User: A leucine on one helix of my target, an HTH crp-type domain-containing protein from Pseudomonadota, lies at the heart of a site for a 71-residue minibinder. How do the two meet?

Target: MTVNHLLAHLPAVEQRRLLKRCNPVALRSGEQIALQDAPMRALLFPVRGCLALLTPLDAHPLLQVGMVGSEGVLGAQVALGMPASPVTVVVQQDGQAWSMPAEVLRHEPAGGAGLRRLLMRYVLVQLRQAATAAACLHFHALQERLARWLLMGQDRAAGNGFAVTQETMAHLLGVRRVGVTVAAGSLQAAGLIHYHRGWVTVSDRSGLEAAACACYAQDRASYRLGMQFAPHAFDEGGEAR

Starting binder: PPKTYAEAVALGDDDALERILRRIHRELYSILRALAAGESFDGLDDEDDDDEQSGTVAARARRVLRDRFAR

The two are predicted to dock like this:
Amino acid sequence: MTVNHLLAHLPAVEQRRLLKRCNPVALRSGEQIALQDAPMRALLFPVRGCLALLTPLDAHPLLQVGMVGSEGVLGAQVALGMPASPVTVVVQQDGQAWSMPAEVLRHEPAGGAGLRRLLMRYVLVQLRQAATAAACLHFHALQERLARWLLMGQDRAAGNGFAVTQETMAHLLGVRRVGVTVAAGSLQAAGLIHYHRGWVTVSDRSGLEAAACACYAQDRASYRLGMQFAPHAFDEGGEAR
Amino acid sequence: PPKTYAEAVALGDDDALERILRRIHRELYSILRALAAGESFDGLDDEDDDDEQSGTVAARARRVLRDRFAR
């Protein structure tokens, strides 16, 4: 069983104290967790699964601006006194999270190595990654963006694959389904992935990283630099679960 | 008072960190909403070098990105 990486970096006493104020919740693929501009009453700390952060408008293009798994948290902006969600959030991969009532955060100390400071660092990480996602849309081809998207999904999956339809990929990448079919087919013909009946497997991780735009590496660097967790050999997989 | 995230971190000024992050958060998500609505941010495939010109959503986004780590 995995744990939430942000909470796990708190001293063990603090982690236990905070978890006593949390409730376990299931994350079911397709479920809407938060609506853009609506107040959030709780923060979610995933232990498995993946959340897609979306900027939906009435417009046809959907912009996915982030992905949150056990490396992160949903609702960090509450630490800034901003309870409204800046994005709509849906469950992208099944999982489980700790739900922490937002009021718990009001009683946390502002300084030091506590939860509030950790959340502020994560806000910056999310902002960097959202900016990268926006730039990526304008500068990189769909096949490169798909490779990045698959790597991000695998990083948050339990193994080397996860459930996803081509319709869902098209939605989240903001493109027509035929574009995804062509791009995924090219990655598969190159031996990088295997896609069959709503399941994708990364067959050649190094090759897929090479096929991705540099934005994938930028996302990982943003997390590593922004969170400043120890770069010990065992902590290589802060982004992988 | 520090004006950038990096300055606030160097000084350990938590109130400034919060204020700076709120400003960047609001500005960036305003830009991302404009992008999703199909505003002129999509015009970045135009090869003009107007990153200093400052009128477009794209120019603002690039400035916010540069500034959040250098200021």

Model: That leucine is Leu127. The binder's second helix covers it with Ile24, His25, Leu28 and Tyr29, while a binder loop reaches target His138. All structures and outcomes here are predictions, with no measured affinities behind them.

User: What does Y5F+F41L do to the binder?

Model: It ranks far worse than the start. Binder Tyr5 originally rests on target Leu124, and Phe41 on target His138. The variant has no reliable placement, so neither mutation can be singled out.

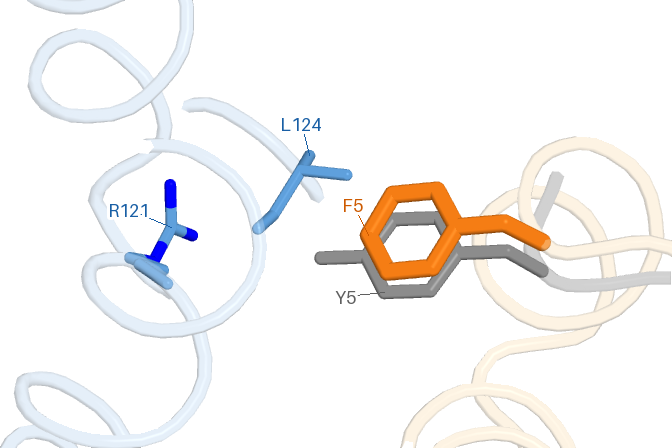
Y5F near target Arg121 and Leu124, with the old side chain gray, the new one orange and target residues blue. Each close-up shows one of several predicted models, with close polar atoms joined by dashes; the description keeps to bonds found in a majority of the models.

User: And L21M?

Model: This also ranks far worse. Leu21, on the second helix, nestles among target Leu80, Met120 and Leu124. Methionine gives no dependable pose, so this hydrophobic patch may prefer a compact, branched side chain.

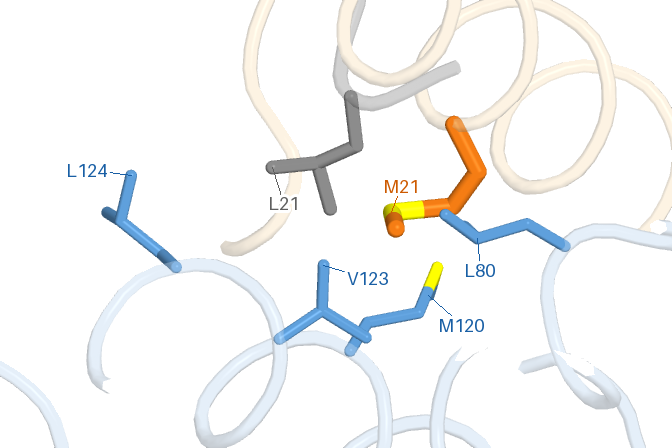
L21M laid onto the earlier pose, with target Leu80, Met120, Val123 and Leu124.

User: What about A61F?

Model: The variant ranks far better and becomes the parent sequence, the one that further mutations build on. Ala61, on the third helix, has no steady contact, whereas phenylalanine reaches target Ala131, Ala134 and Ala135. Their small side chains probably leave room for a ring. Binder Asp45 also meets target Phe139, while binder Arg26 and Leu65 lose contacts.

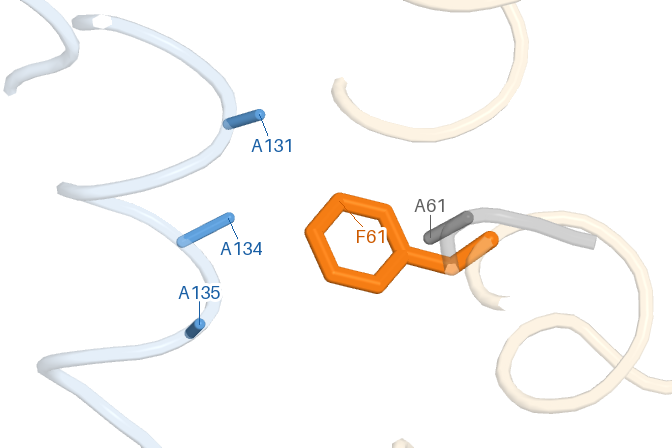
A61F beside target Ala131, Ala134 and Ala135.

User: How does V9L+F41L fare?

Model: It ranks better, and both mutations are kept. Unlike valine, Leu9 reaches from the first helix to target Arg117 and Arg121. Leu41 gives up phenylalanine's contact with target Ala134 but stays against His138, adding a backbone hydrogen bond to it. Either could explain the gain. In hindsight, Y5F looks the likelier cause of the earlier drop, though the background differs.

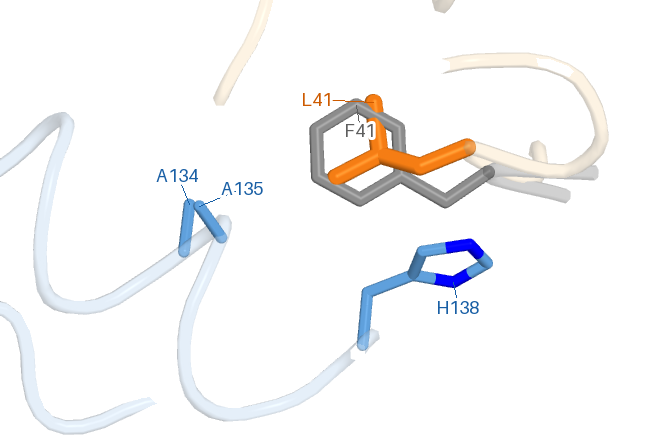
F41L beside target Ala134, Ala135 and His138.

User: What happens with Y29R?

Model: It ranks far worse than the parent sequence. Binder Tyr29 lies against target Pro86, Val87 and Leu127, and with arginine no trustworthy pose emerges. A flexible, charged side chain presumably suits this nonpolar surface poorly.

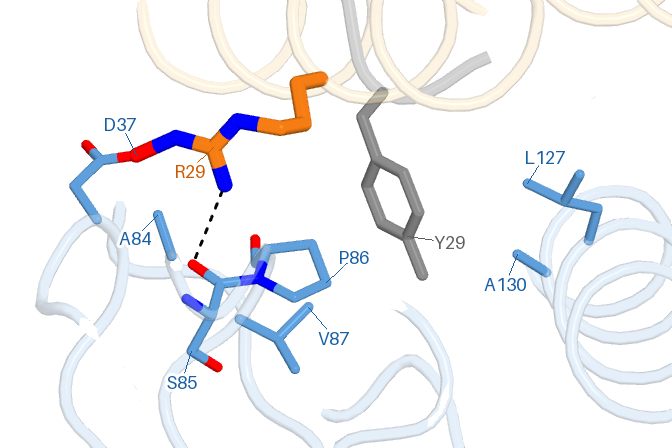
Y29R with target residues including Pro86, Val87 and Leu127.

User: And I24V+H25Y?

Model: That pair ranks worse. Val24 still touches target Leu127, and Tyr25 keeps histidine's contacts with target Met82, Pro86 and Leu127 while adding Gln77. Farther off, binder Asp14 loses its hydrogen bond to the backbone of target Gly111, and binder Leu17 leaves target Arg117. The helix may sit less well, through either mutation.

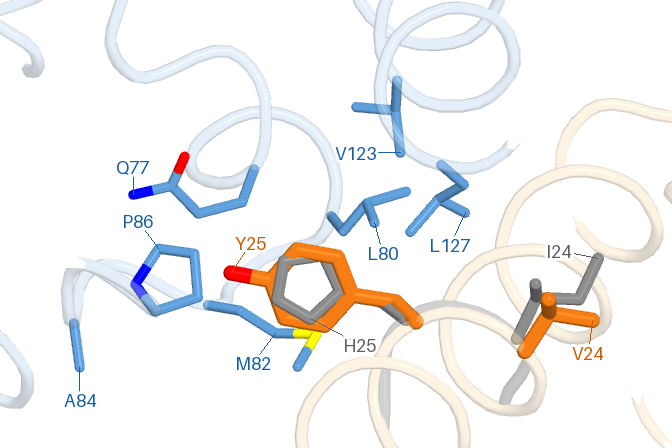
I24V+H25Y with target residues including Gln77, Met82, Pro86 and Leu127.

User: What about L41Q+F61W?

Model: The variant ranks worse. Gln41 loses leucine's hold on target His138, and Trp61 retains only Ala131 of the target's alanine patch. The pose shifts, and the binder loop leaves target Phe139. Glutamine's polarity, tryptophan's bulk or both may be responsible.

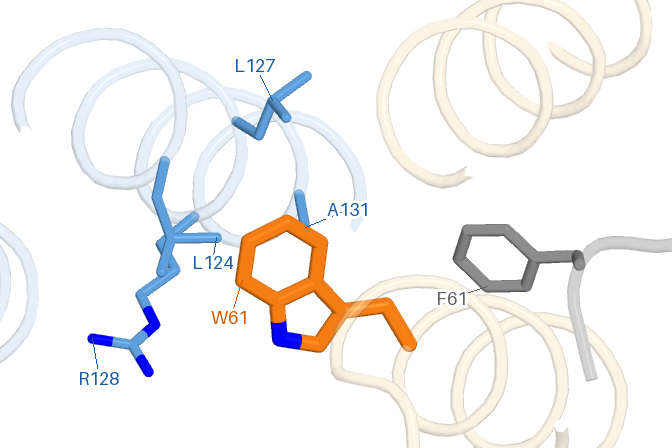
F61W, with the old binder laid onto the new pose, near target Leu124, Leu127, Arg128 and Ala131.

User: How does H25L compare?

Model: Far worse in the ranking. Histidine sits among target Met82, Pro86 and Leu127, while leucine leaves the binder's placement uncertain. Hydrophobicity alone seems insufficient here, and a small, flat, polar ring may fit best.

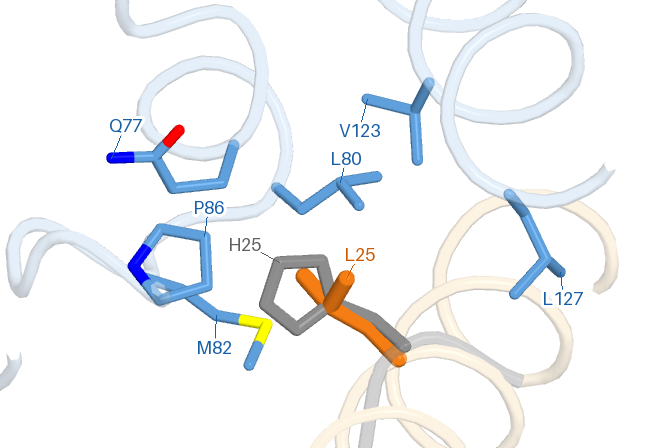
H25L with target residues including Gln77, Met82, Pro86 and Leu127.

User: What does E18Y do?

Model: The ranking is about the same, so the parent sequence stays. Like glutamate, Tyr18 leans on target Leu80. It adds a hydrogen bond to that residue's backbone, perhaps offset by binder Asp14 losing touch with target Ala110 and Met120.

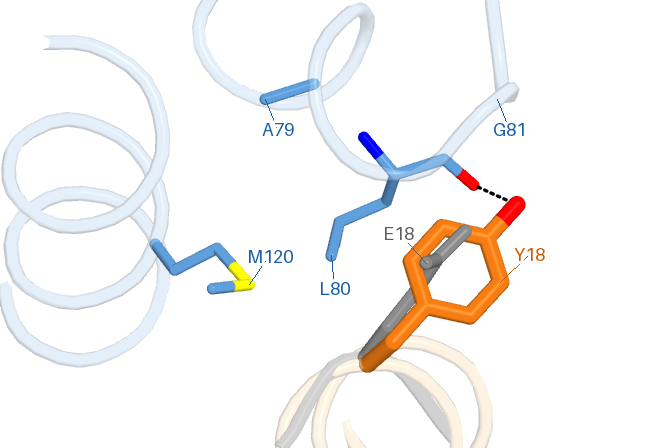
E18Y near target Ala79, Leu80, Gly81 and Met120.

User: And L35V?

Model: It ranks roughly level and is not kept. Leu35 only grazes target Ala134, and valine only brushes target Leu63, which suggests a marginal position.

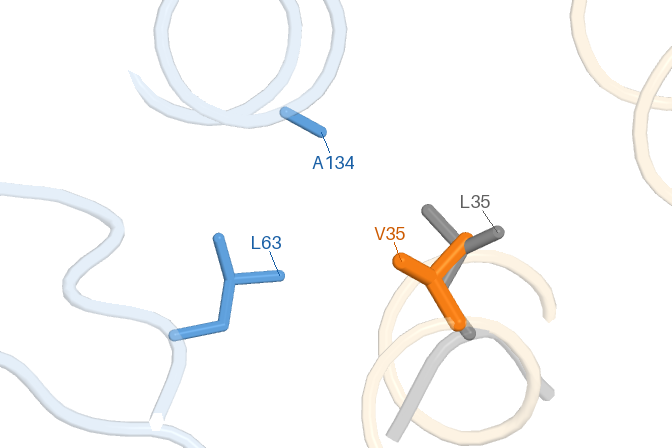
L35V with target Leu63 and Ala134.

User: What comes of R22I+L41A?

Model: A variant that ranks far worse. In the parent sequence, Arg22 lies on target Leu80 and Met82 and hydrogen-bonds to the Leu80 backbone, while binder Leu41 holds target His138. The mutations alter widely separated parts of the interface, and without a credible pose the contacts cannot say which matters.

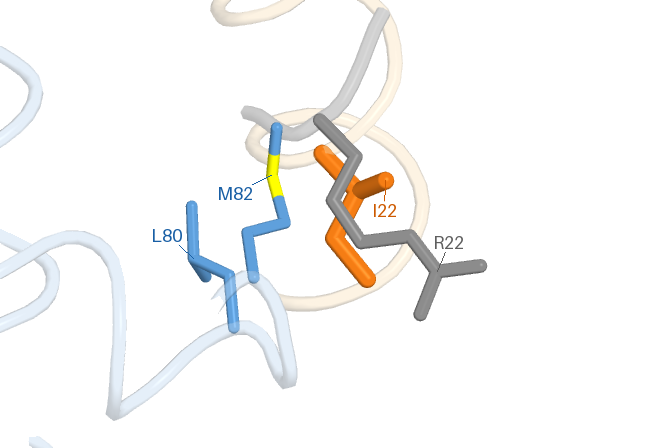
R22I near target Leu80 and Met82.

User: How about R68L?

Model: This ranks better and becomes the parent sequence. Arg68, on the third helix, makes no lasting contact. Leucine settles against target Leu127 and Arg128, with a backbone hydrogen bond to the latter. It probably extends the nonpolar interface while removing a positive charge near a target arginine. Binder Phe69 meanwhile comes away from target Leu124 and Leu127.

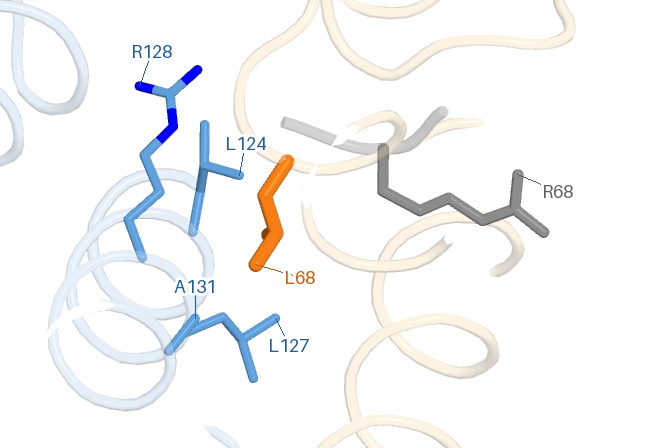
R68L beside target Leu124, Leu127, Arg128 and Ala131.

User: And E18M+A36V?

Model: The ranking hardly moves, and neither is carried forward. Met18 touches target Leu80 as glutamate does. Ala36 only skims the target, whereas valine presses on its Thr55, Pro56, Ala59 and Leu63. The contacts don't explain why this added packing brings no gain.

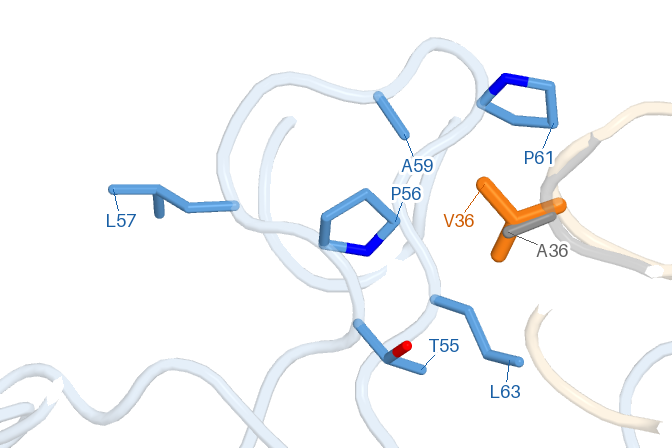
A36V with target residues including Thr55, Pro56, Ala59 and Leu63.

User: What about Y29W+L32F?

Model: It is close to a tie, leaving the parent sequence in place. Trp29 keeps target Pro86 and Val87, trading Leu127 for Thr55 and Ala130. Phe32 keeps target Val65, trading Thr55 for Ala130 and Ala134. This surface apparently accepts larger rings without rewarding them.

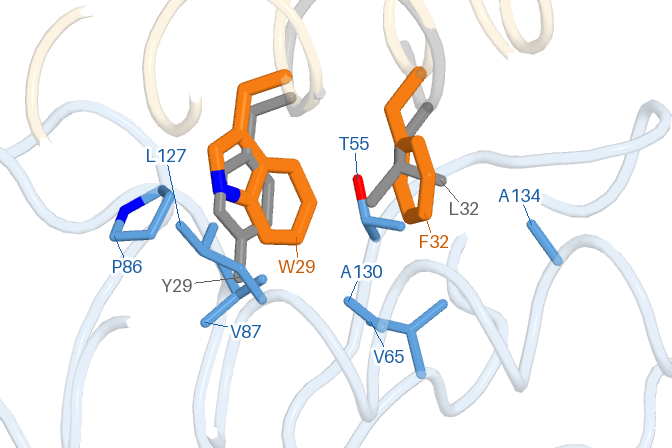
Y29W+L32F with target residues including Val65, Pro86, Val87 and Ala130.

User: How does R22L+F69L do?

Model: It ranks about the same and is set aside. Leu22 still covers target Leu80 and Met82 without arginine's hydrogen bond, and Leu69 scarcely reaches target Arg128, where phenylalanine rests. Both the bond and the ring seem dispensable. The fall with R22I+L41A may therefore reflect isoleucine's shape or the shortened loop side chain.

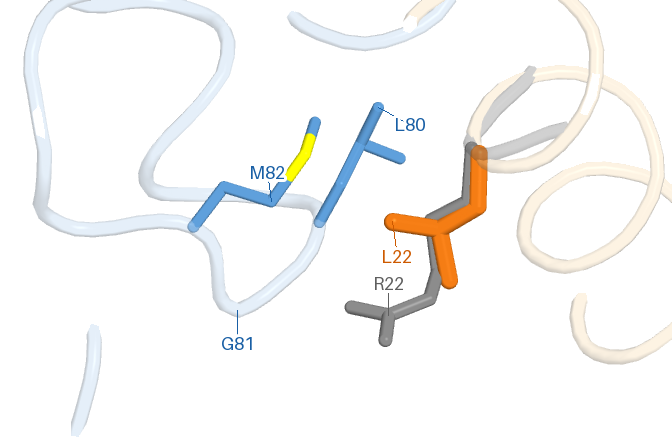
R22L near target Leu80, Gly81 and Met82.

User: And A37I?

Model: The ranking is essentially unchanged, so alanine stays. Neither side chain at binder position 37 makes steady contact with the target.

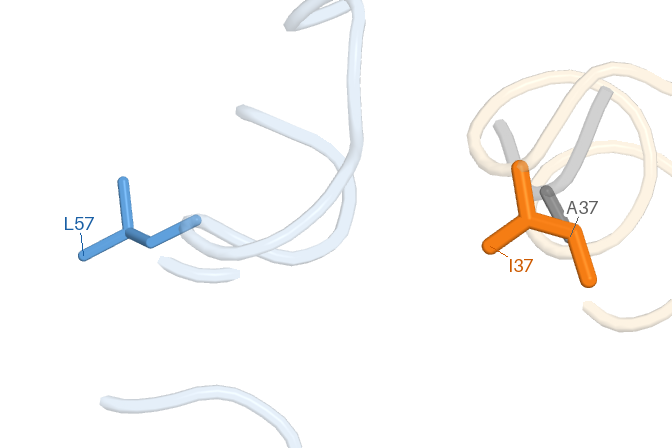
A37I with target Leu57.

User: Which design comes out on top?

Model: The one carrying V9L+F41L+A61F+R68L, which ranks far better than the start and has a confidently predicted interface.

Its sequence: PPKTYAEALALGDDDALERILRRIHRELYSILRALAAGESLDGLDDEDDDDEQSGTVAARFRRVLRDLFAR

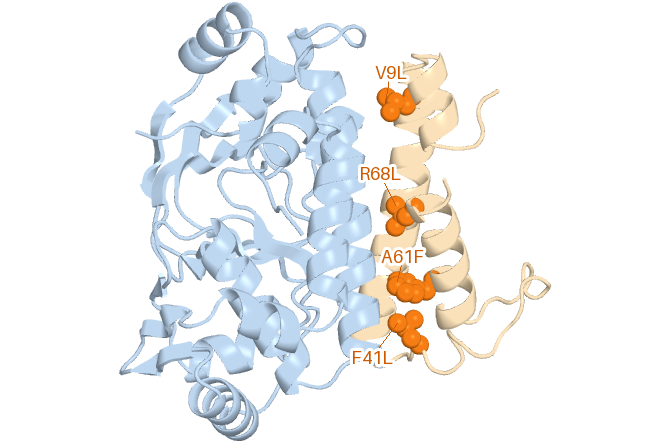
The final complex, with the target pale blue, the binder pale orange and side chains that differ from the start as orange spheres.

User: So what does this target want from a binder?

Model: The predictions favor a largely nonpolar face around target Leu127. On the binder's second helix, that means leucine at 21, histidine at 25 and an aromatic ring at 29. At the edges, binder Asp14 and Arg33 form modelled salt bridges with target Arg117 and Asp37, though no variant tests them.

On the third helix, the predictions favor Phe61 over the target's alanine patch and Leu68 against target Leu127 and Arg128. Binder Leu9 and Leu41 are favored as a pair, and Tyr5 is probably worth keeping.

They argue against methionine at 21, leucine at 25 and arginine at 29, and against the combinations I24V+H25Y, L41Q+F61W and R22I+L41A. The mutations tried at binder positions 18, 32, 35, 36, 37 and 69 appear tolerated, but extra contact alone does not ensure stronger predicted binding.